# Shaping a nanobody against citrate lyase acyl carrier protein

The target is a bacterial citrate lyase acyl carrier protein: MEILKPAKAGTLESSDIYITIYPNESEGINIKLESIVMKQFGSQIKRVITKTLEEMGVENADVIAVDKGALDCTIQARVEAAAIRSSK

The starting binder is a 126-residue nanobody: QVQLVESGGGLVQAGGSLRLSCAASGRTEFINASGWFRQAPGKEREIVGAISLDDGTTYYADSVRGRVTISRDYAQNTVYLQMNSLKPEDTAVYYCAASDVYSTRLQPPAEYYNYWGQGTQVTVSS

Modelled complex:
Amino acid sequence: MEILKPAKAGTLESSDIYITIYPNESEGINIKLESIVMKQFGSQIKRVITKTLEEMGVENADVIAVDKGALDCTIQARVEAAAIRSSK
Amino acid sequence: QVQLVESGGGLVQAGGSLRLSCAASGRTEFINASGWFRQAPGKEREIVGAISLDDGTTYYADSVRGRVTISRDYAQNTVYLQMNSLKPEDTAVYYCAASDVYSTRLQPPAEYYNYWGQGTQVTVSS
């Protein structure tokens, strides 16, 4: 799967994560994260985002994520939605 | 929201050593990579090396490979640049930089370094 255009998924509401995804020029996966639980779960959130994209076959993407306490399954779902939207 | 303060610069004779420190404050949980850059008079700023704060992986520019080591003290939010076997061509202002972008590359692309210290002068006399 190739990221071809900007896309987004999720909301800024409690227990959600707002994902914006952009194409880049073969610069790998890059994530800028803001989270209300950054100290406790920041590394885990970045890992879920990265793993989800890699499992979808995404090699290159810039991601902006604003987390308001989303569960891992919510993070995965939002990343998947944003990636699908950005691929078309 | 992140501040970086360098220290440890100064005058040293060729063949000598210096250790530069970069203390980070503010919202340091957002920092994913730290790097050292330098700029000599009339030259463009160049990377010296970088460290991933996720896994500790380091990168060093060819011009300094084997003479420098980047390390960190996680508890004090401090990154160090140990420079050995210094040469007059190492004379420059040295900058600490940091990135709030997590990357799967060994180092983030240069445009992702968005926090910069004020710089510390290193002068190597012959």
């Amino acid at each position: 799967m190739e990221i071809l255009k900007p896309a987004k998924a999720g909301t800024l509401e409690s227990s959600d994560i707002y994902i914006t995804i952009y194409p880049n020029e073969s610069e790998g996966i890059n994530i800028k994260l803001e989270s209300i639980v950054m100290k406790q779960f920041g590394s885990q959130i970045k890992r879920v985002i990265t793993k989800t994209l890699e499992e979808m076959g995404v090699e290159n993407a810039d991601v902006i994520a604003v987390d308001k306490g989303a569960l891992d399954c919510t993070i995965q779902a939002r990343v998947e939605a944003a990636a699908i939207r950005s691929s078309k | 929201q992140v501040q970086l303060v360098e220290s440890g610069g100064g005058l040293v004779q060729a063949g000598g050593s210096l250790r530069l420190s970069c203390a980070a404050s503010g919202r340091t949980e957002f920092i994913n990579a730290s790097g050292w850059f330098r700029q000599a008079p009339g030259k463009e700023r160049e990377i010296v090396g970088a460290i991933s704060l996720d896994d500790g992986t380091t990168y060093y520019a060819d011009s300094v490979r084997g003479r420098v080591t980047i390390s960190r003290d996680y508890a004090q939010n401090t990154v160090y640049l140990q420079m050995n076997s210094l040469k007059p061509e190492d004379t420059a202002v040295y900058y600490c930089a940091a990135s709030d972008v997590y990357s799967t590359r060994l180092q983030p692309p240069a445009e992702y370094y968005n926090y910069w210290g004020q710089g510390t002068q290193v002068t190597v006399s012959s």

The site combines strand residues Ile29 to Ser35 and Asp62, loop residues Glu27 and Gly28, and helical residues Met38, Lys39, Ser43, Lys46, Thr50 and Glu54. The binder's CDR3 runs along the strand, while CDR1 meets Glu34 and the helical surface. Numbering is sequential along each chain and follows no antibody scheme. All structures and binding effects here are predictions, and nothing has been measured.

## CDR1 and the helical surface

Leucine in place of the binder's Asn32 is expected to hurt badly. Asparagine hydrogen-bonds to the target's Lys46, and the mutant has no reliable docking position. Leucine cannot accept that bond, which suggests this spot needs a polar group.

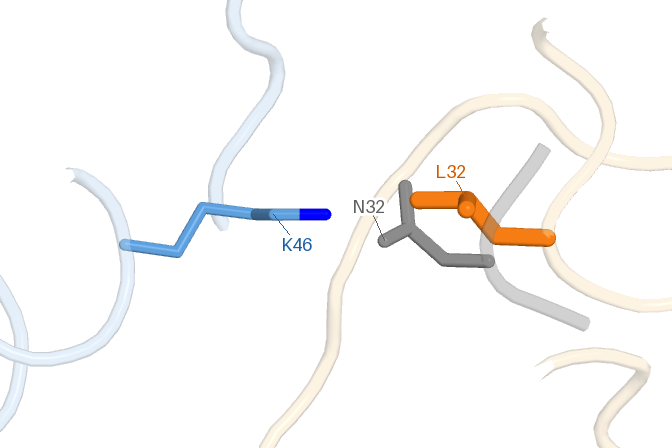
Leucine in place of Asn32 near target Lys46, with the old side chain gray, the new one orange and target residues blue. These views use one predicted model apiece and draw its polar contacts as dashes; the text goes by what most predictions agree on, which may be fewer bonds.

With asparagine in place of the binder's Phe30, little change is expected. The ring lies against target Glu34 and Met38, whereas asparagine only grazes Met38. A new salt bridge from binder Arg105 to target Glu27 may offset the lost packing. The starting design remains the best design so far.

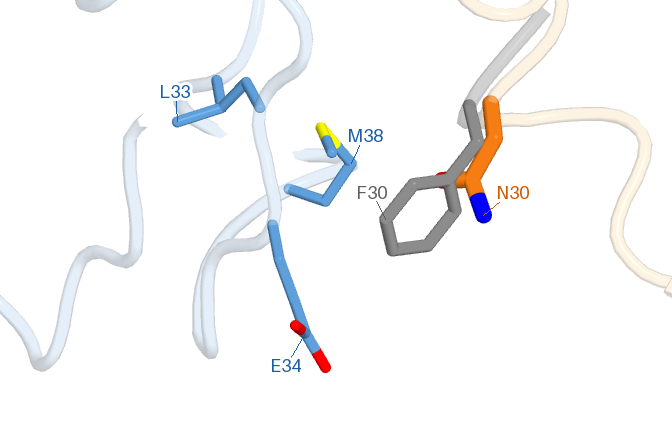
Asparagine in place of Phe30, beside target Leu33, Glu34 and Met38.

## CDR3 along the strand

Methionine in place of the binder's Val101, with leucine in place of Tyr102, is expected to hurt severely. Valine rests on target Asn30, while tyrosine pairs its backbone with Ile31 and packs against Ile31 and Lys46. The mutant cannot be placed with confidence. Losing the broad ring or the strand-favoring valine could each be responsible.

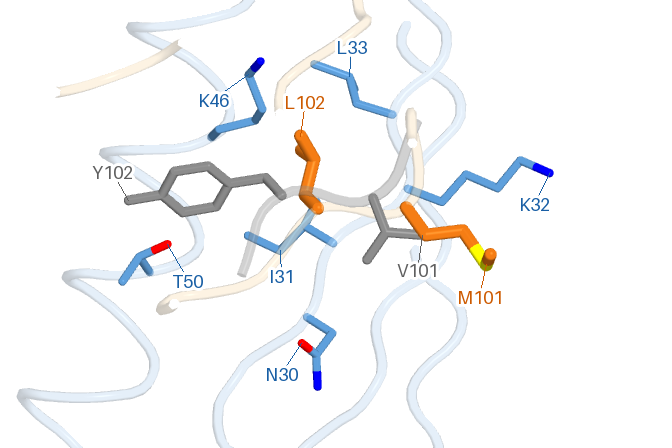
Methionine and leucine in place of Val101 and Tyr102, overlaid on the earlier pose near target Asn30, Ile31 and Lys46.

A large setback is also expected from aspartate in place of the binder's Val101 and valine in place of Thr104. Threonine hydrogen-bonds to target Ile29, including a backbone pairing, and the mutant finds no dependable pose. The pair puts a charge at a packing position and removes a hydroxyl, though these effects cannot be separated.

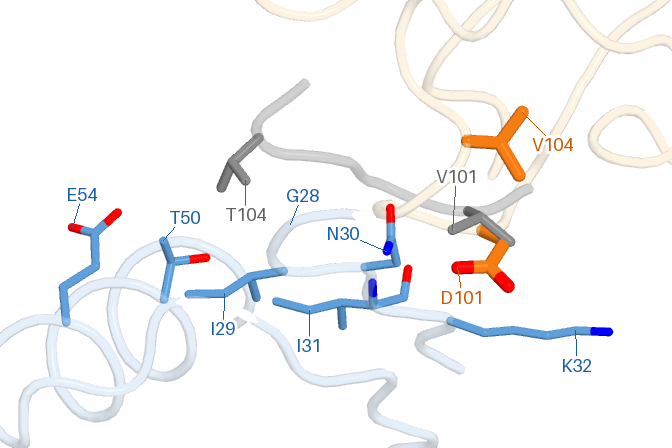
Aspartate and valine in place of Val101 and Thr104, overlaid on the earlier pose near target Ile29, Asn30 and Glu54.

Serine in place of the binder's Asp100, together with glycine in place of Tyr112, is expected to do serious harm. Aspartate forms a salt bridge with target Lys32, and tyrosine covers Asn30 and hydrogen-bonds to Asp62. With both the charge and the ring gone, the docking becomes uncertain.

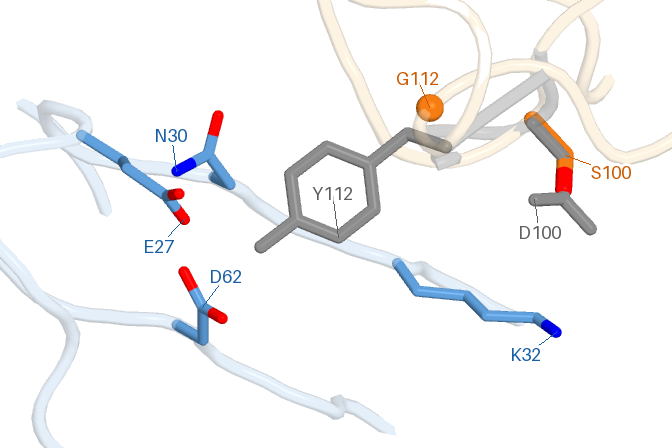
Serine and glycine in place of Asp100 and Tyr112, overlaid on the earlier pose near target Asn30, Lys32 and Asp62.

On its own, aspartate in place of the binder's Tyr112 is expected to hurt. It makes no lasting contact where tyrosine reaches target Asn30 and Asp62, although binder Thr104 gains packing on Ile29. A short acid probably suits this patch poorly, with the target's Glu27 and Asp62 nearby.

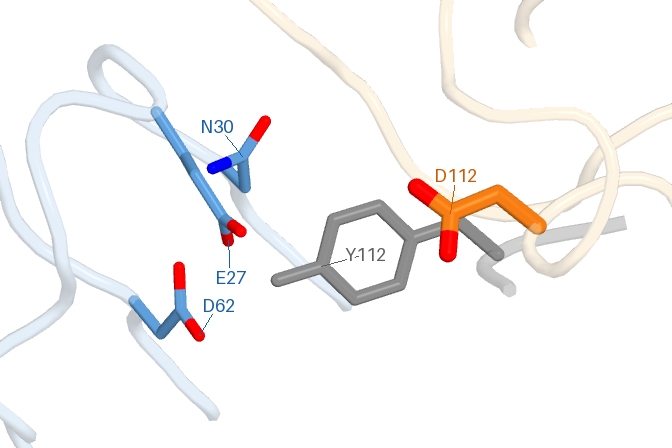
Aspartate in place of Tyr112, beside target Glu27, Asn30 and Asp62.

## The two ends of the strand

Tyrosine in place of the binder's Phe30 is expected to help. The ring still packs on target Glu34 and Met38, and the mutant adds hydrogen bonds to Glu34 and the Ser35 backbone, plausibly through the new hydroxyl. Binder Arg27 also gains a salt bridge with Glu34, and Thr104 packs on target Ile29. This becomes the best design so far, and Tyr30 carries forward.

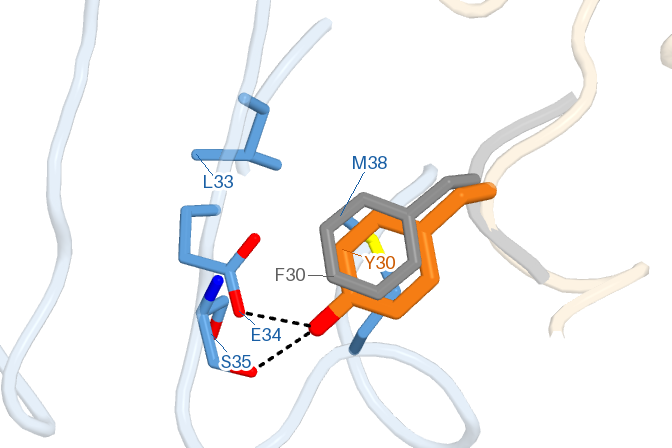
Tyrosine in place of Phe30, beside target Glu34, Ser35 and Met38.

Tryptophan in place of the binder's Asn114 is expected to hurt greatly. Asparagine has no steady contact with the target, so lost contacts do not explain why the mutant docks unreliably. The bulky ring might disturb the shape of CDR3.

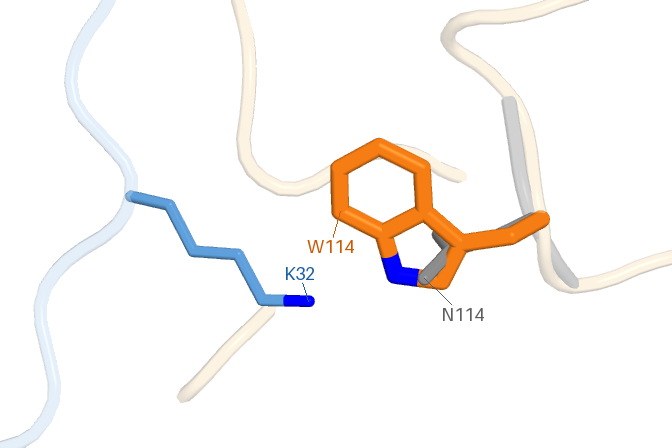
Tryptophan in place of Asn114, overlaid on the earlier pose near target Lys32.

Glutamine in place of the binder's Ser103 is expected to make little difference. Serine hydrogen-bonds to target Asn30, while the longer glutamine only brushes Ile29 and Asn30. Binder Tyr112 also loses its bond to Asp62, so neither bond appears essential. Serine stays.

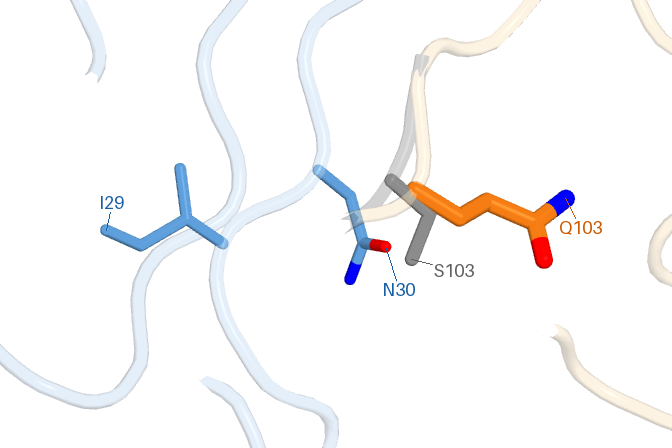
Glutamine in place of Ser103, beside target Ile29 and Asn30.

For arginine in place of the binder's Thr104, the expected effect is again roughly neutral. Threonine's hydrogen bonds and packing with target Ile29 give way to packing on Thr50 and a salt bridge with Glu54, and binder Tyr112 releases Asp62. The long, basic side chain seems to trade strand contacts for helix contacts of similar worth. Threonine is kept.

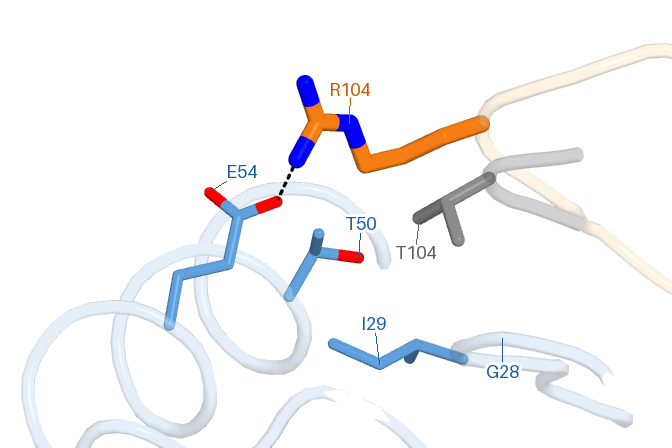
Arginine in place of Thr104, with target Ile29, Thr50 and Glu54.

## Around Lys46 and Lys32

Tryptophan in place of the binder's Tyr30, with histidine in place of Asn32, is expected to hurt sharply. Histidine keeps the bond to target Lys46, but tryptophan packs on Met38 and Lys39 without tyrosine's contacts to Glu34 and Ser35. Binder Arg27 loses its salt bridge, and Glu29 leaves Met38. The larger rings may displace CDR1, though neither replacement can be blamed alone.

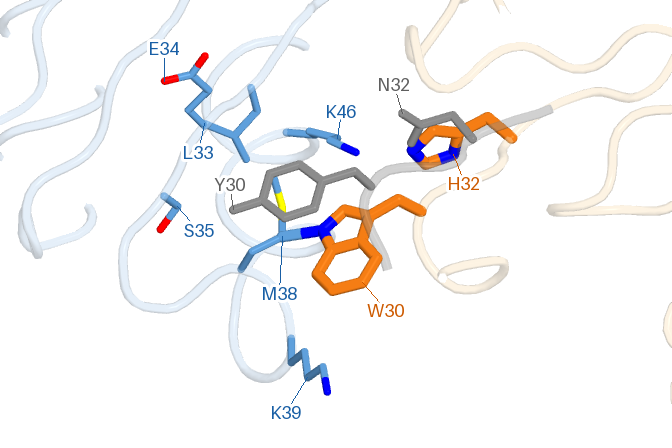
Tryptophan and histidine in place of Tyr30 and Asn32, near target Glu34, Met38, Lys39 and Lys46.

Serine in place of the binder's Asn32 and isoleucine in place of Val101 are together expected to help. Each keeps its predecessor's contact, with target Lys46 and Asn30 respectively. Binder Asp54 in CDR2 now packs on Ser43 and Lys46 and forms a salt bridge with the lysine, while Tyr112 loses its bond to Asp62. The smaller serine may let CDR2 approach, but the credit belongs to the pair. Both carry forward in the new best design so far.

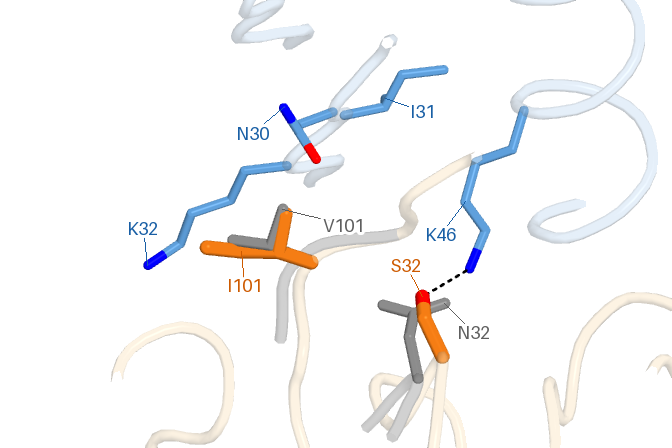
Serine and isoleucine in place of Asn32 and Val101, near target Asn30 and Lys46.

Histidine in place of the binder's Asp100 is expected to hurt considerably. Aspartate pairs with target Lys32, and the mutant has no convincing pose. A largely neutral ring probably cannot stand in for a negative charge beside this lysine.

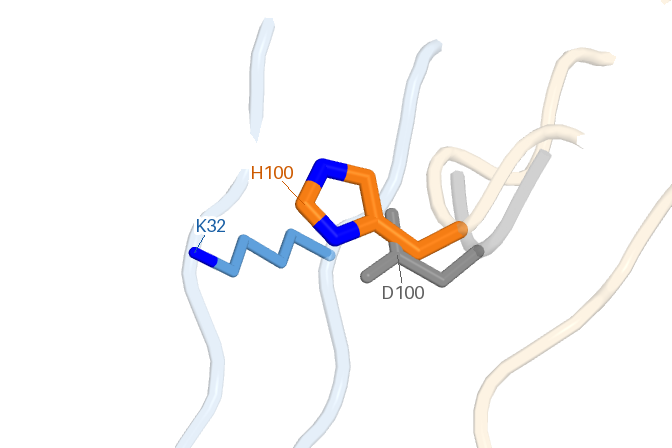
Histidine in place of Asp100, beside target Lys32.

Major harm is expected from lysine in place of the binder's Asp54 combined with tyrosine in place of Arg105. Aspartate hydrogen-bonds to target Ser43 and pairs with Lys46, while arginine lies against Glu27. The mutant's placement is unreliable. Repulsion from Lys46 is a plausible cause, but removing a positive charge near Glu27 may also contribute.

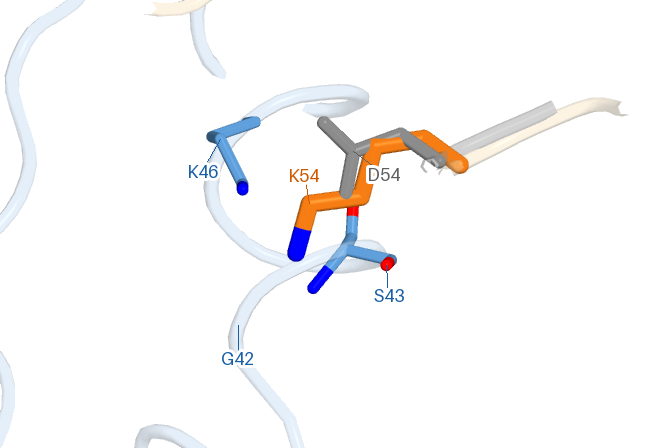
Lysine in place of Asp54, overlaid on the earlier pose near target Gly42, Ser43 and Lys46.

## The interface edges

Isoleucine in place of the binder's Glu29 is expected to hurt markedly. Glutamate lies along target Met38 and Lys39, whereas isoleucine holds no steady contact. Binder Tyr30 also loses its packing on Glu34 and its bond to Ser35. The long acidic side chain may complement Lys39 and steady this end of CDR1.

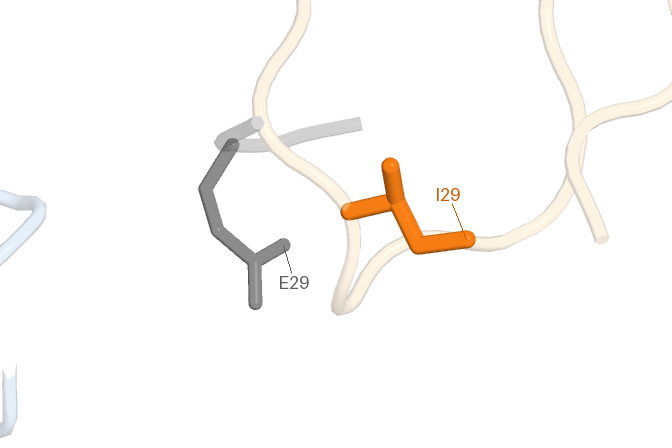
Isoleucine in place of Glu29, with the old binder overlaid on the new pose and no target residue near enough to draw.

With glutamate in place of the binder's Asp100 and asparagine in place of Gln107, the mutant is expected to bind better. The contacts do not explain this: glutamate only skims target Ile31 and Lys32, without aspartate's salt bridge, and neither residue at position 107 steadily touches the target. Keeping a negative charge near Lys32 may be enough, but the two contributions are unresolved. Both replacements are kept.

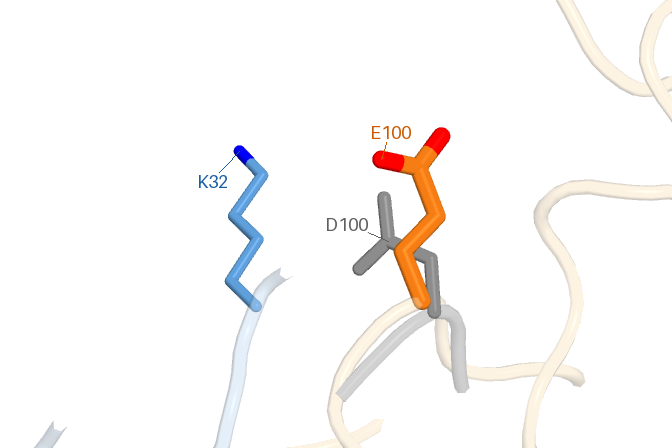
Glutamate in place of Asp100, beside target Lys32.

## What the target wants

That last mutant is the best design overall, with a confidently modelled interface and predicted binding far better than at the start. It carries Tyr30, Ser32, Glu100, Ile101 and Asn107: QVQLVESGGGLVQAGGSLRLSCAASGRTEYISASGWFRQAPGKEREIVGAISLDDGTTYYADSVRGRVTISRDYAQNTVYLQMNSLKPEDTAVYYCAASEIYSTRLNPPAEYYNYWGQGTQVTVSS

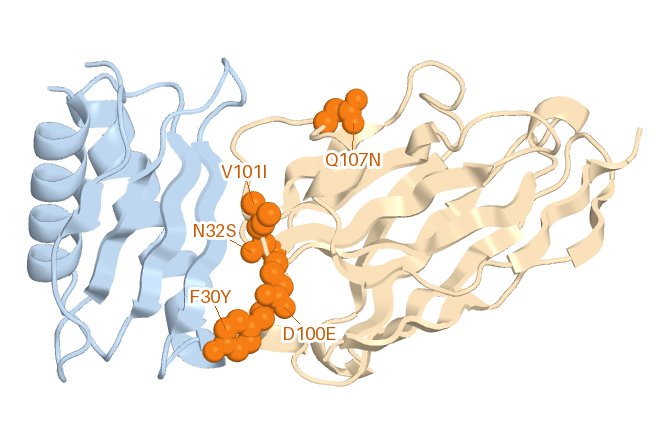
The final complex, with the target pale blue, the binder pale orange and the changed side chains as orange spheres.

Along the target's strand, the predictions favor a CDR3 that pairs backbones through Tyr102 and Thr104, with branched hydrophobic Ile101 and aromatic Tyr112 covering target Asn30. Binder position 100 does best with an acid near target Lys32, even without a steady salt bridge. Positions 103 and 104 have some latitude, tolerating glutamine and arginine respectively.

On the helical side, they favor binder Glu29 against target Met38 and Lys39, and tyrosine at binder position 30, offering a ring to Met38 and a hydrogen bond to Ser35. Target Lys46 appears best served by a small polar residue at binder position 32 and an acid at 54.

The predictions argue against leucine at binder position 32, isoleucine at 29, histidine at 100, aspartate at 112 and tryptophan at 114. Larger rings at 30 and 32, lysine at 54 and the loss of Tyr102 also look risky, although each appears only in a double mutant.